# A nanobody against an archaeal DUF4258 domain protein

The surface this nanobody covers on the archaeal DUF4258 domain-containing protein has three parts: a hydrophobic N-terminal strand, a charged patch just beyond it, and a helix that presents mostly polar side chains. All structures and binding effects described here are computed predictions, not measurements.

Target sequence: MIIVVIISEHAKEQLVKSGITENEVIEAIKNCEIIFEEIDPRFGTKKYSKLPLGTKSLIVVWFINKNNEEEVITAYWRRNRKWEK

Starting nanobody: QVQLQESGGGLVQPGGSLRLSCSASGSTSNIYAMGWYRQALGKQRELVANIYSSGTTRYIDSVKGRFTISRDNAKNMVYLQMNSLKPEDTAVYFCNALKLTRGRDTYVYSYWGQGTQVTVSS

Residues are numbered sequentially along each chain, without an antibody numbering scheme. At the start, the binder's CDR3 pairs with the target strand at V5 and I7 and reaches the target's E9, K12 and E22. CDR1, CDR2 and the framework meet the target helix between N23 and N31. Each variant is built on and compared with the reference, meaning the best design so far.

## CDR3 and CDR2 contacts

D105G appears, in the predictions, to compromise binding. In the reference, this CDR3 aspartate rests against target S8 and hydrogen-bonds to the backbone of E9. The variant has no reliable docked structure. Glycine removes the side chain and frees the backbone, which may loosen the loop.

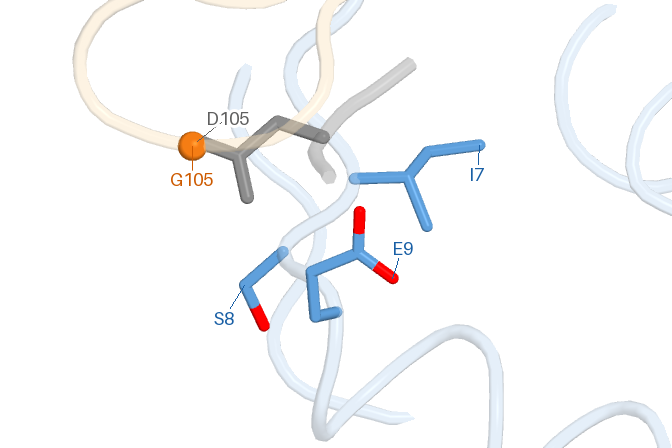
D105G beside target I7, S8 and E9, with the old side chain in gray, the new one in orange and the target's residues in blue. Each close-up shows one of several predicted models, with close polar atoms joined by dashes; the description keeps to bonds found in a majority of the models.

S110R is predicted to render the binder less potent. The serine, late in CDR3, only grazes target M1 and I2, and the arginine variant cannot be placed with confidence. A long, charged side chain is plausibly a poor neighbor for this hydrophobic end of the strand.

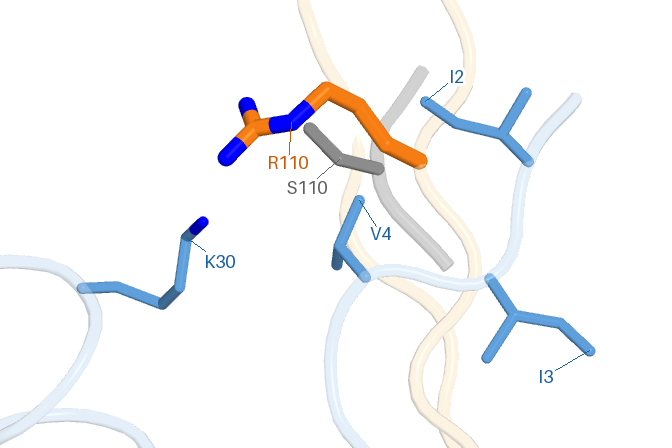
S110R near target I2, I3, V4 and K30.

R58Y+G103S probably impairs binding, by the computed comparison. R58 in CDR2 forms a salt bridge with target E27 and a hydrogen bond to the N31 backbone, while the backbone of G103 in CDR3 bonds to target K12. Tyrosine cannot supply the charge, and serine may restrict the loop. The variant's pose is uncertain, and either mutation could be responsible.

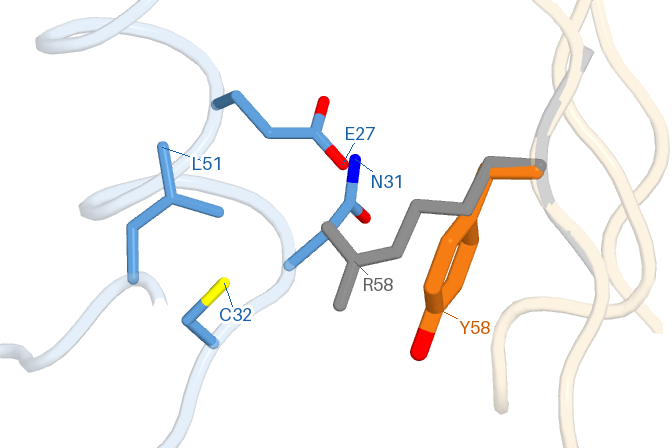
R58Y overlaid on the reference pose, with target E27, N31, C32 and L51.

L100Y+T106S appears to weaken predicted binding. Both positions are in CDR3. L100 lies against target I26, while T106 pairs with the backbone of target I7 and hydrogen-bonds to K12 and E22. Serine keeps the hydroxyl but drops a methyl, and tyrosine adds a ring. No dependable complex emerges, and the two effects cannot be separated here.

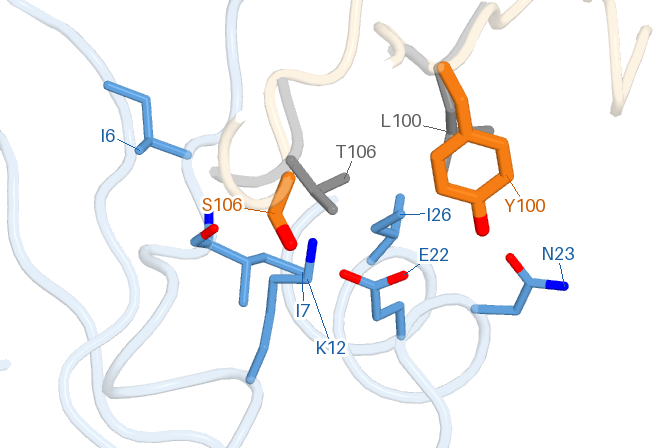
T106S and L100Y overlaid on the reference pose, with target I7, K12, E22 and I26.

## CDR3 along the target strand

Y107I renders the binder more potent in the model and becomes the reference. The tyrosine lies on target I6, whereas the isoleucine is modelled against I3, and the binder's R102 loses its hydrogen bond to target N23. Isoleucine is hydrophobic and branched at the beta carbon, so it may suit both the strand conformation and its aliphatic partners.

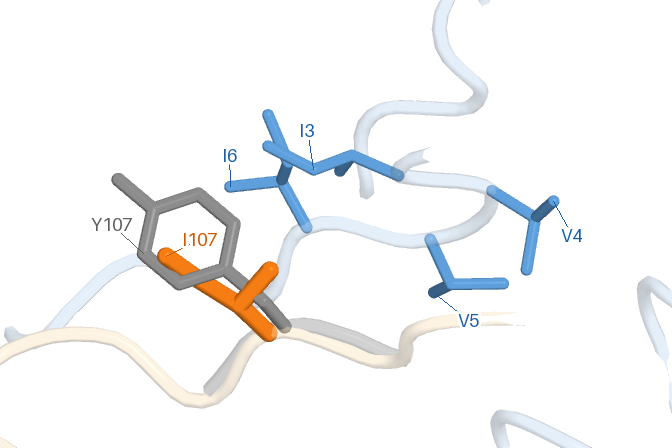
Y107I beside target I3, V4, V5 and I6.

V108W is expected to impair binding severely. The binder's V108 makes backbone hydrogen bonds with target V4 and V5, and its side chain touches both, along with I26 on the helix. The tryptophan variant has no credible pose, suggesting that the space between strand and helix is too small for an indole.

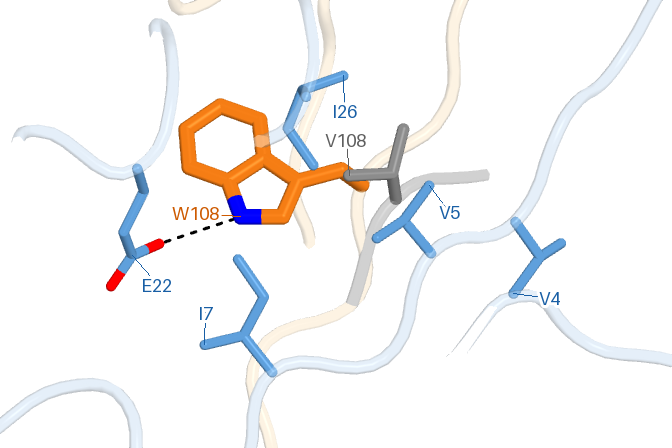
V108W among target V4, V5, I7, E22 and I26.

T106Y appears to compromise modelled binding badly. Besides pairing with target I7, the threonine sits against K12 and E22 and hydrogen-bonds to both. Tyrosine also has a hydroxyl, but carries it at the far end of a ring, probably out of position for these partners. The variant does not dock convincingly.

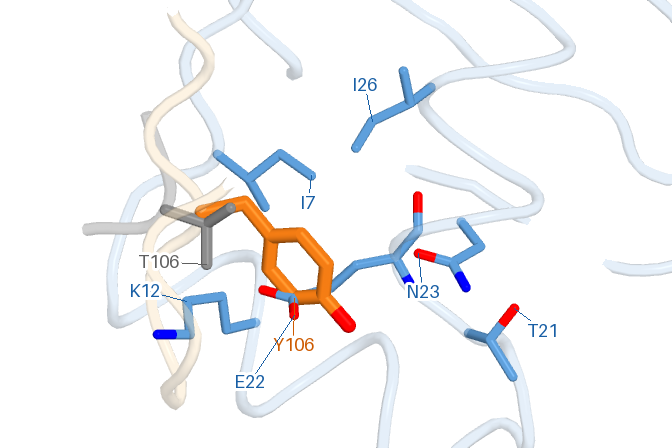
T106Y overlaid on the reference pose, with target I7, K12, E22 and I26.

T106M leaves the binder far less potent by prediction, again without a trustworthy pose. Methionine is more flexible than tyrosine, yet it is longer than threonine and has no hydroxyl to offer target K12 and E22. Flexibility apparently does not make up for that mismatch.

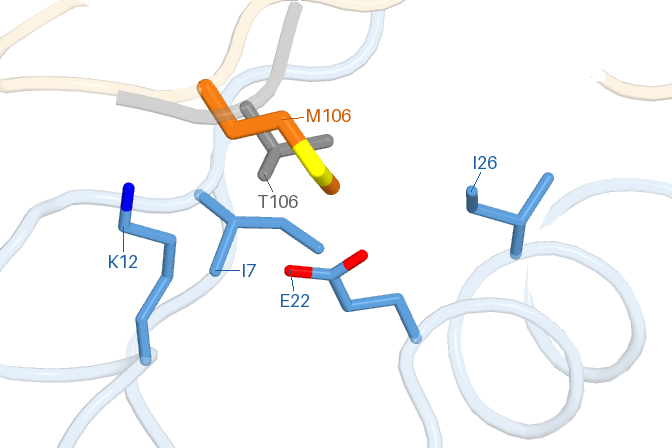
T106M near target I7, K12, E22 and I26.

L100Y, this time alone, probably impairs computed binding by a wide margin. The leucine's contact with target I26 gives way to an unresolved binding mode. On this reference the tyrosine is harmful by itself, perhaps because a rigid ring does not fit where an aliphatic side chain does.

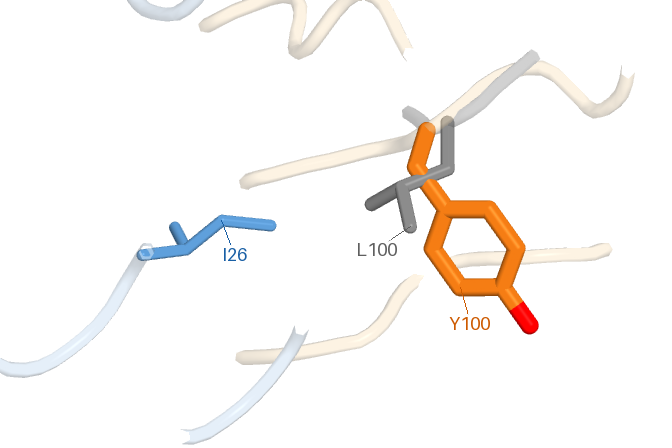
L100Y next to target I26.

I107N appears to cost a great deal of predicted binding. The isoleucine rests on target I3, and the asparagine variant finds no well-defined position. Asparagine is of similar size but polar and less inclined to form strands, which supports the idea that this position needs hydrophobic character.

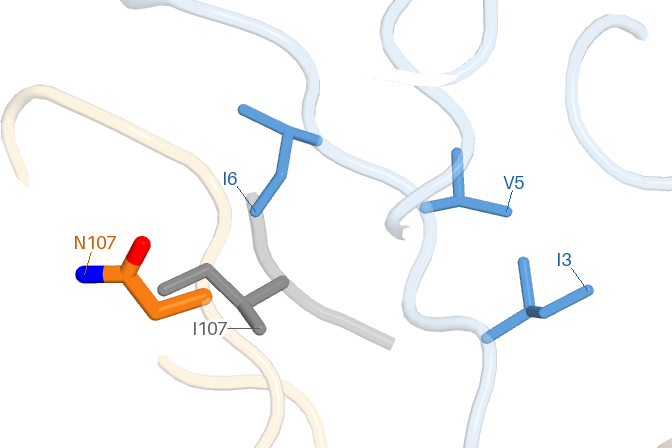
I107N beside target I3, V5 and I6.

## The helix face and the strand edge

Y32D is predicted to render the binder more potent and is carried forward. In CDR1, a tyrosine leaning on target N23 becomes an aspartate that hydrogen-bonds to it. Elsewhere, the binder's Y37 bonds to target N31, its N50 bonds to E27, and its Y52 settles against N23. The smaller, polar residue may let the binder sit better on the helix.

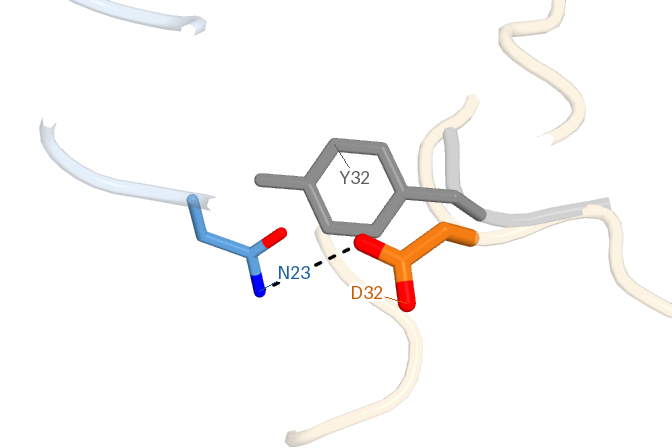
Y32D next to target N23.

V108R+S110T probably impairs binding heavily in the model. V108 contacts target V4, V5 and I26, and in this reference S110 pairs with the backbone of target I2 and touches V4. The variant yields no reliable complex. A charge in the hydrophobic space at 108 is a likely problem, though neither mutation is tested alone.

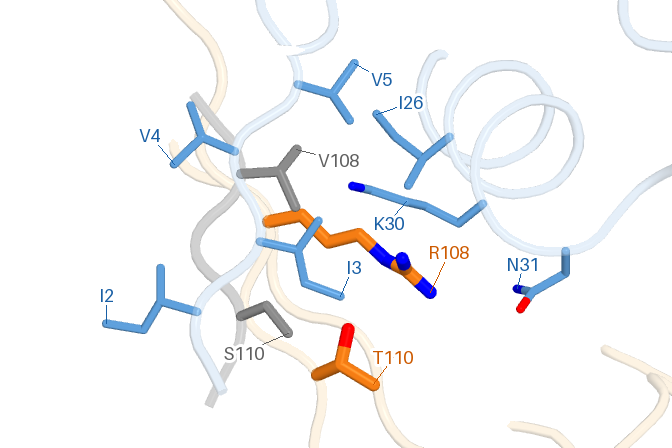
V108R and S110T with target I2, V4, V5, I26 and K30.

D105E+S110Y appears strongly detrimental to computed binding. Glutamate extends the acidic side chain that meets target S8 and the E9 backbone, while tyrosine puts a ring where serine fits against target I2 and V4. Either could disturb CDR3, but the pose is too uncertain to tell.

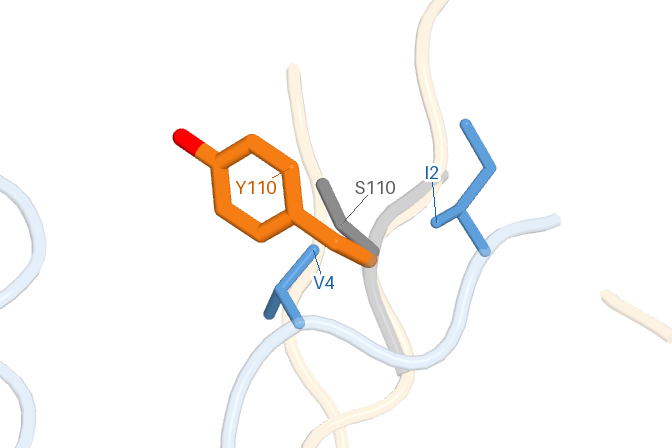
S110Y overlaid on the reference pose, with target I2 and V4.

Y52R makes the binder much less potent by prediction. This CDR2 tyrosine lies against target N23 and hydrogen-bonds to E27. Arginine might seem a good partner for that glutamate, yet no stable placement is found. The ring's shape and the position of its hydroxyl may matter more than an added charge.

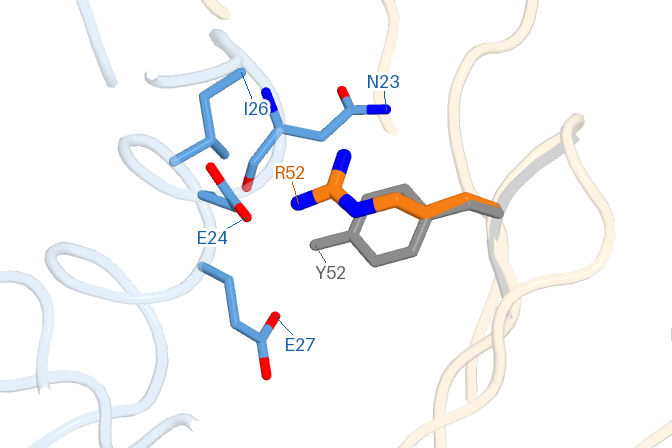
Y52R overlaid on the reference pose, with target N23, E24, I26 and E27.

T106V is expected to impair binding sharply, and its complex is poorly defined. Valine has nearly the shape of threonine, with a methyl in place of the hydroxyl. This makes it the clearest evidence that the hydrogen bonds to target K12 and E22 matter, and that small size alone is insufficient.

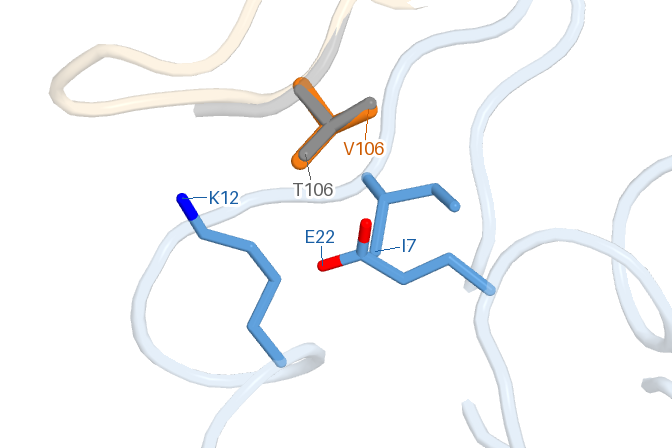
T106V among target I7, K12 and E22.

## The helix end and the two arms of CDR3

T56S+L98D appears to boost predicted binding greatly and becomes the reference. Position 56 in CDR2 has no consistent target contact before or after. In CDR3, L98 only brushes target I26, whereas D98 lies against K30 and forms a salt bridge with it.

The binder's framework also shifts: Y37 trades its bond to target N31 for one to K30, Q44 reaches target C32, and L47 stops resting on N31. The binder's D32 loses its bond to target N23. The new charge pair is the likeliest source of the gain, although no variant separates the two mutations.

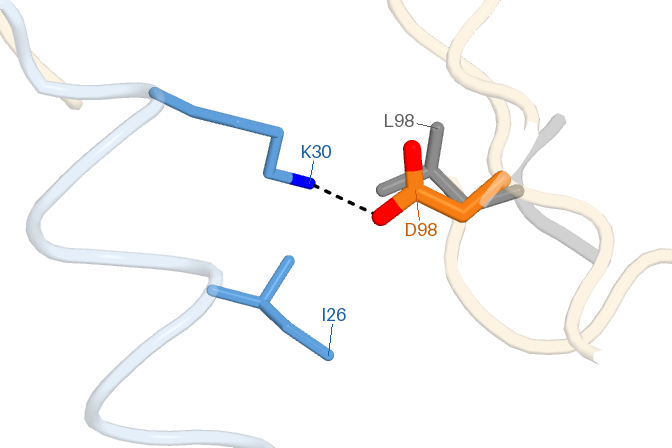
L98D near target I26 and K30.

Y52N+D105L renders the binder less potent in the prediction. The shorter N52 loses the tyrosine's contacts with target N23 and E27. L105 still touches target S8 but cannot bond to the E9 backbone. The binder's T106 gains contact with target I7, and its R104 loses a backbone bond to K12. The loss at 52 would fit the Y52R result, but the cause is not isolated.

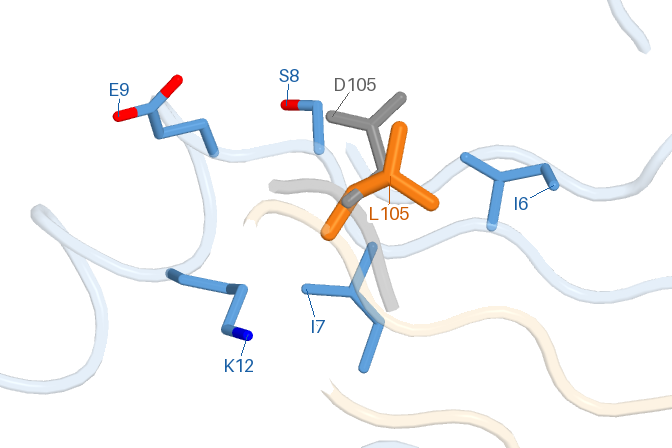
D105L beside target I7, S8, E9 and K12.

S110A probably impairs binding greatly, as modelled. In this reference the serine pairs with the backbone of target I3 and touches that residue, whereas alanine pairs with I2 and touches V4. The binder's Y37 and Q44 lose target K30 and C32, while its D32, Y37 and L47 regain their earlier contacts with N23 and N31. Serine seems to favor the newer alignment, though the contacts do not show why.

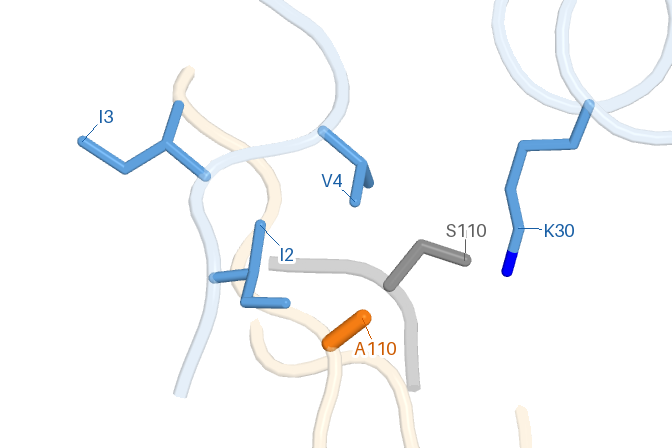
S110A with target I2, I3, V4 and K30.

L100I+D105S appears to boost computed binding, and both mutations are kept. I100 lightly touches target N23 as well as I26. S105 stays against target S8 without the bond to the E9 backbone. As in Y52N+D105L, the binder's T106 gains contact with target I7 and its R104 loses the backbone bond to K12. Removing an acid near target E9 might help, but these small contact changes explain little, and neither mutation can take the credit alone.

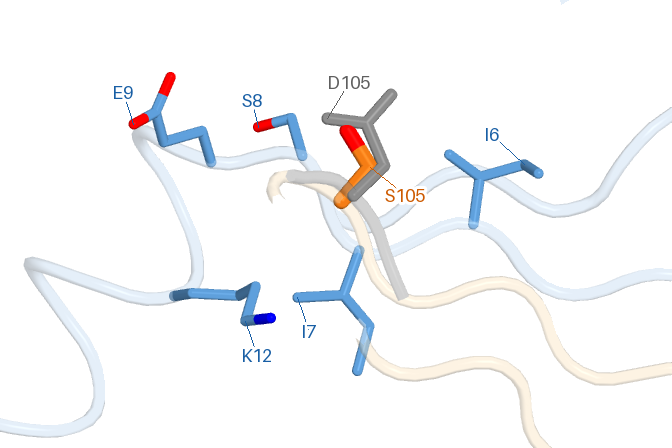
D105S beside target I7, S8, E9 and K12.

## The resulting complex

The best design overall carries Y32D+T56S+L98D+L100I+D105S+Y107I. It is predicted to bind far better than the starting nanobody, and its interface is modelled with confidence.

Final nanobody: QVQLQESGGGLVQPGGSLRLSCSASGSTSNIDAMGWYRQALGKQRELVANIYSSGSTRYIDSVKGRFTISRDNAKNMVYLQMNSLKPEDTAVYFCNADKITRGRSTIVYSYWGQGTQVTVSS

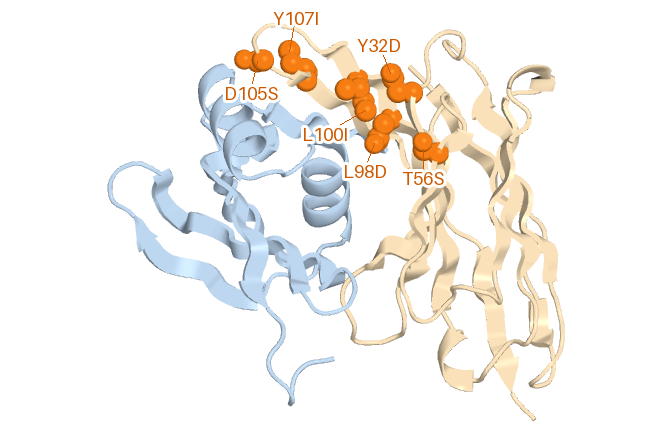
The whole final complex, with the target in pale blue, the binder in pale orange and the side chains that differ from the start as orange spheres.

## What this target wants from a binder

The predictions favor a binder that pairs with the target's N-terminal strand. In the final model, the binder's T106, V108, S110 and W112 make backbone bonds with target I7, V5, I3 and M1, respectively. Between them, the binder's I107, Y109 and Y111 cover target I6, V4 and I2. The preferred side chains are threonine at 106, with its hydroxyl between target K12 and E22, a branched hydrophobe at 107, a small hydrophobe at 108 and serine at 110.

Away from the strand, the predictions favor matched charges and polar contacts. The binder's R104, R102 and R58 meet target E9, E22 and E27, respectively, and its Y52 spans target N23 and E27. Target K30 is engaged by the binder's D98, supported by Y37 and N96. Aspartate is preferred to tyrosine at binder position 32, position 100 suits an aliphatic residue, and 105 accommodates serine.

The changes to avoid, by these predictions, are large rings at binder positions 100, 106 and 108, loss of the hydroxyl at 106 or 110, a polar amide at 107, glycine at 105, and arginine at 52 or 110.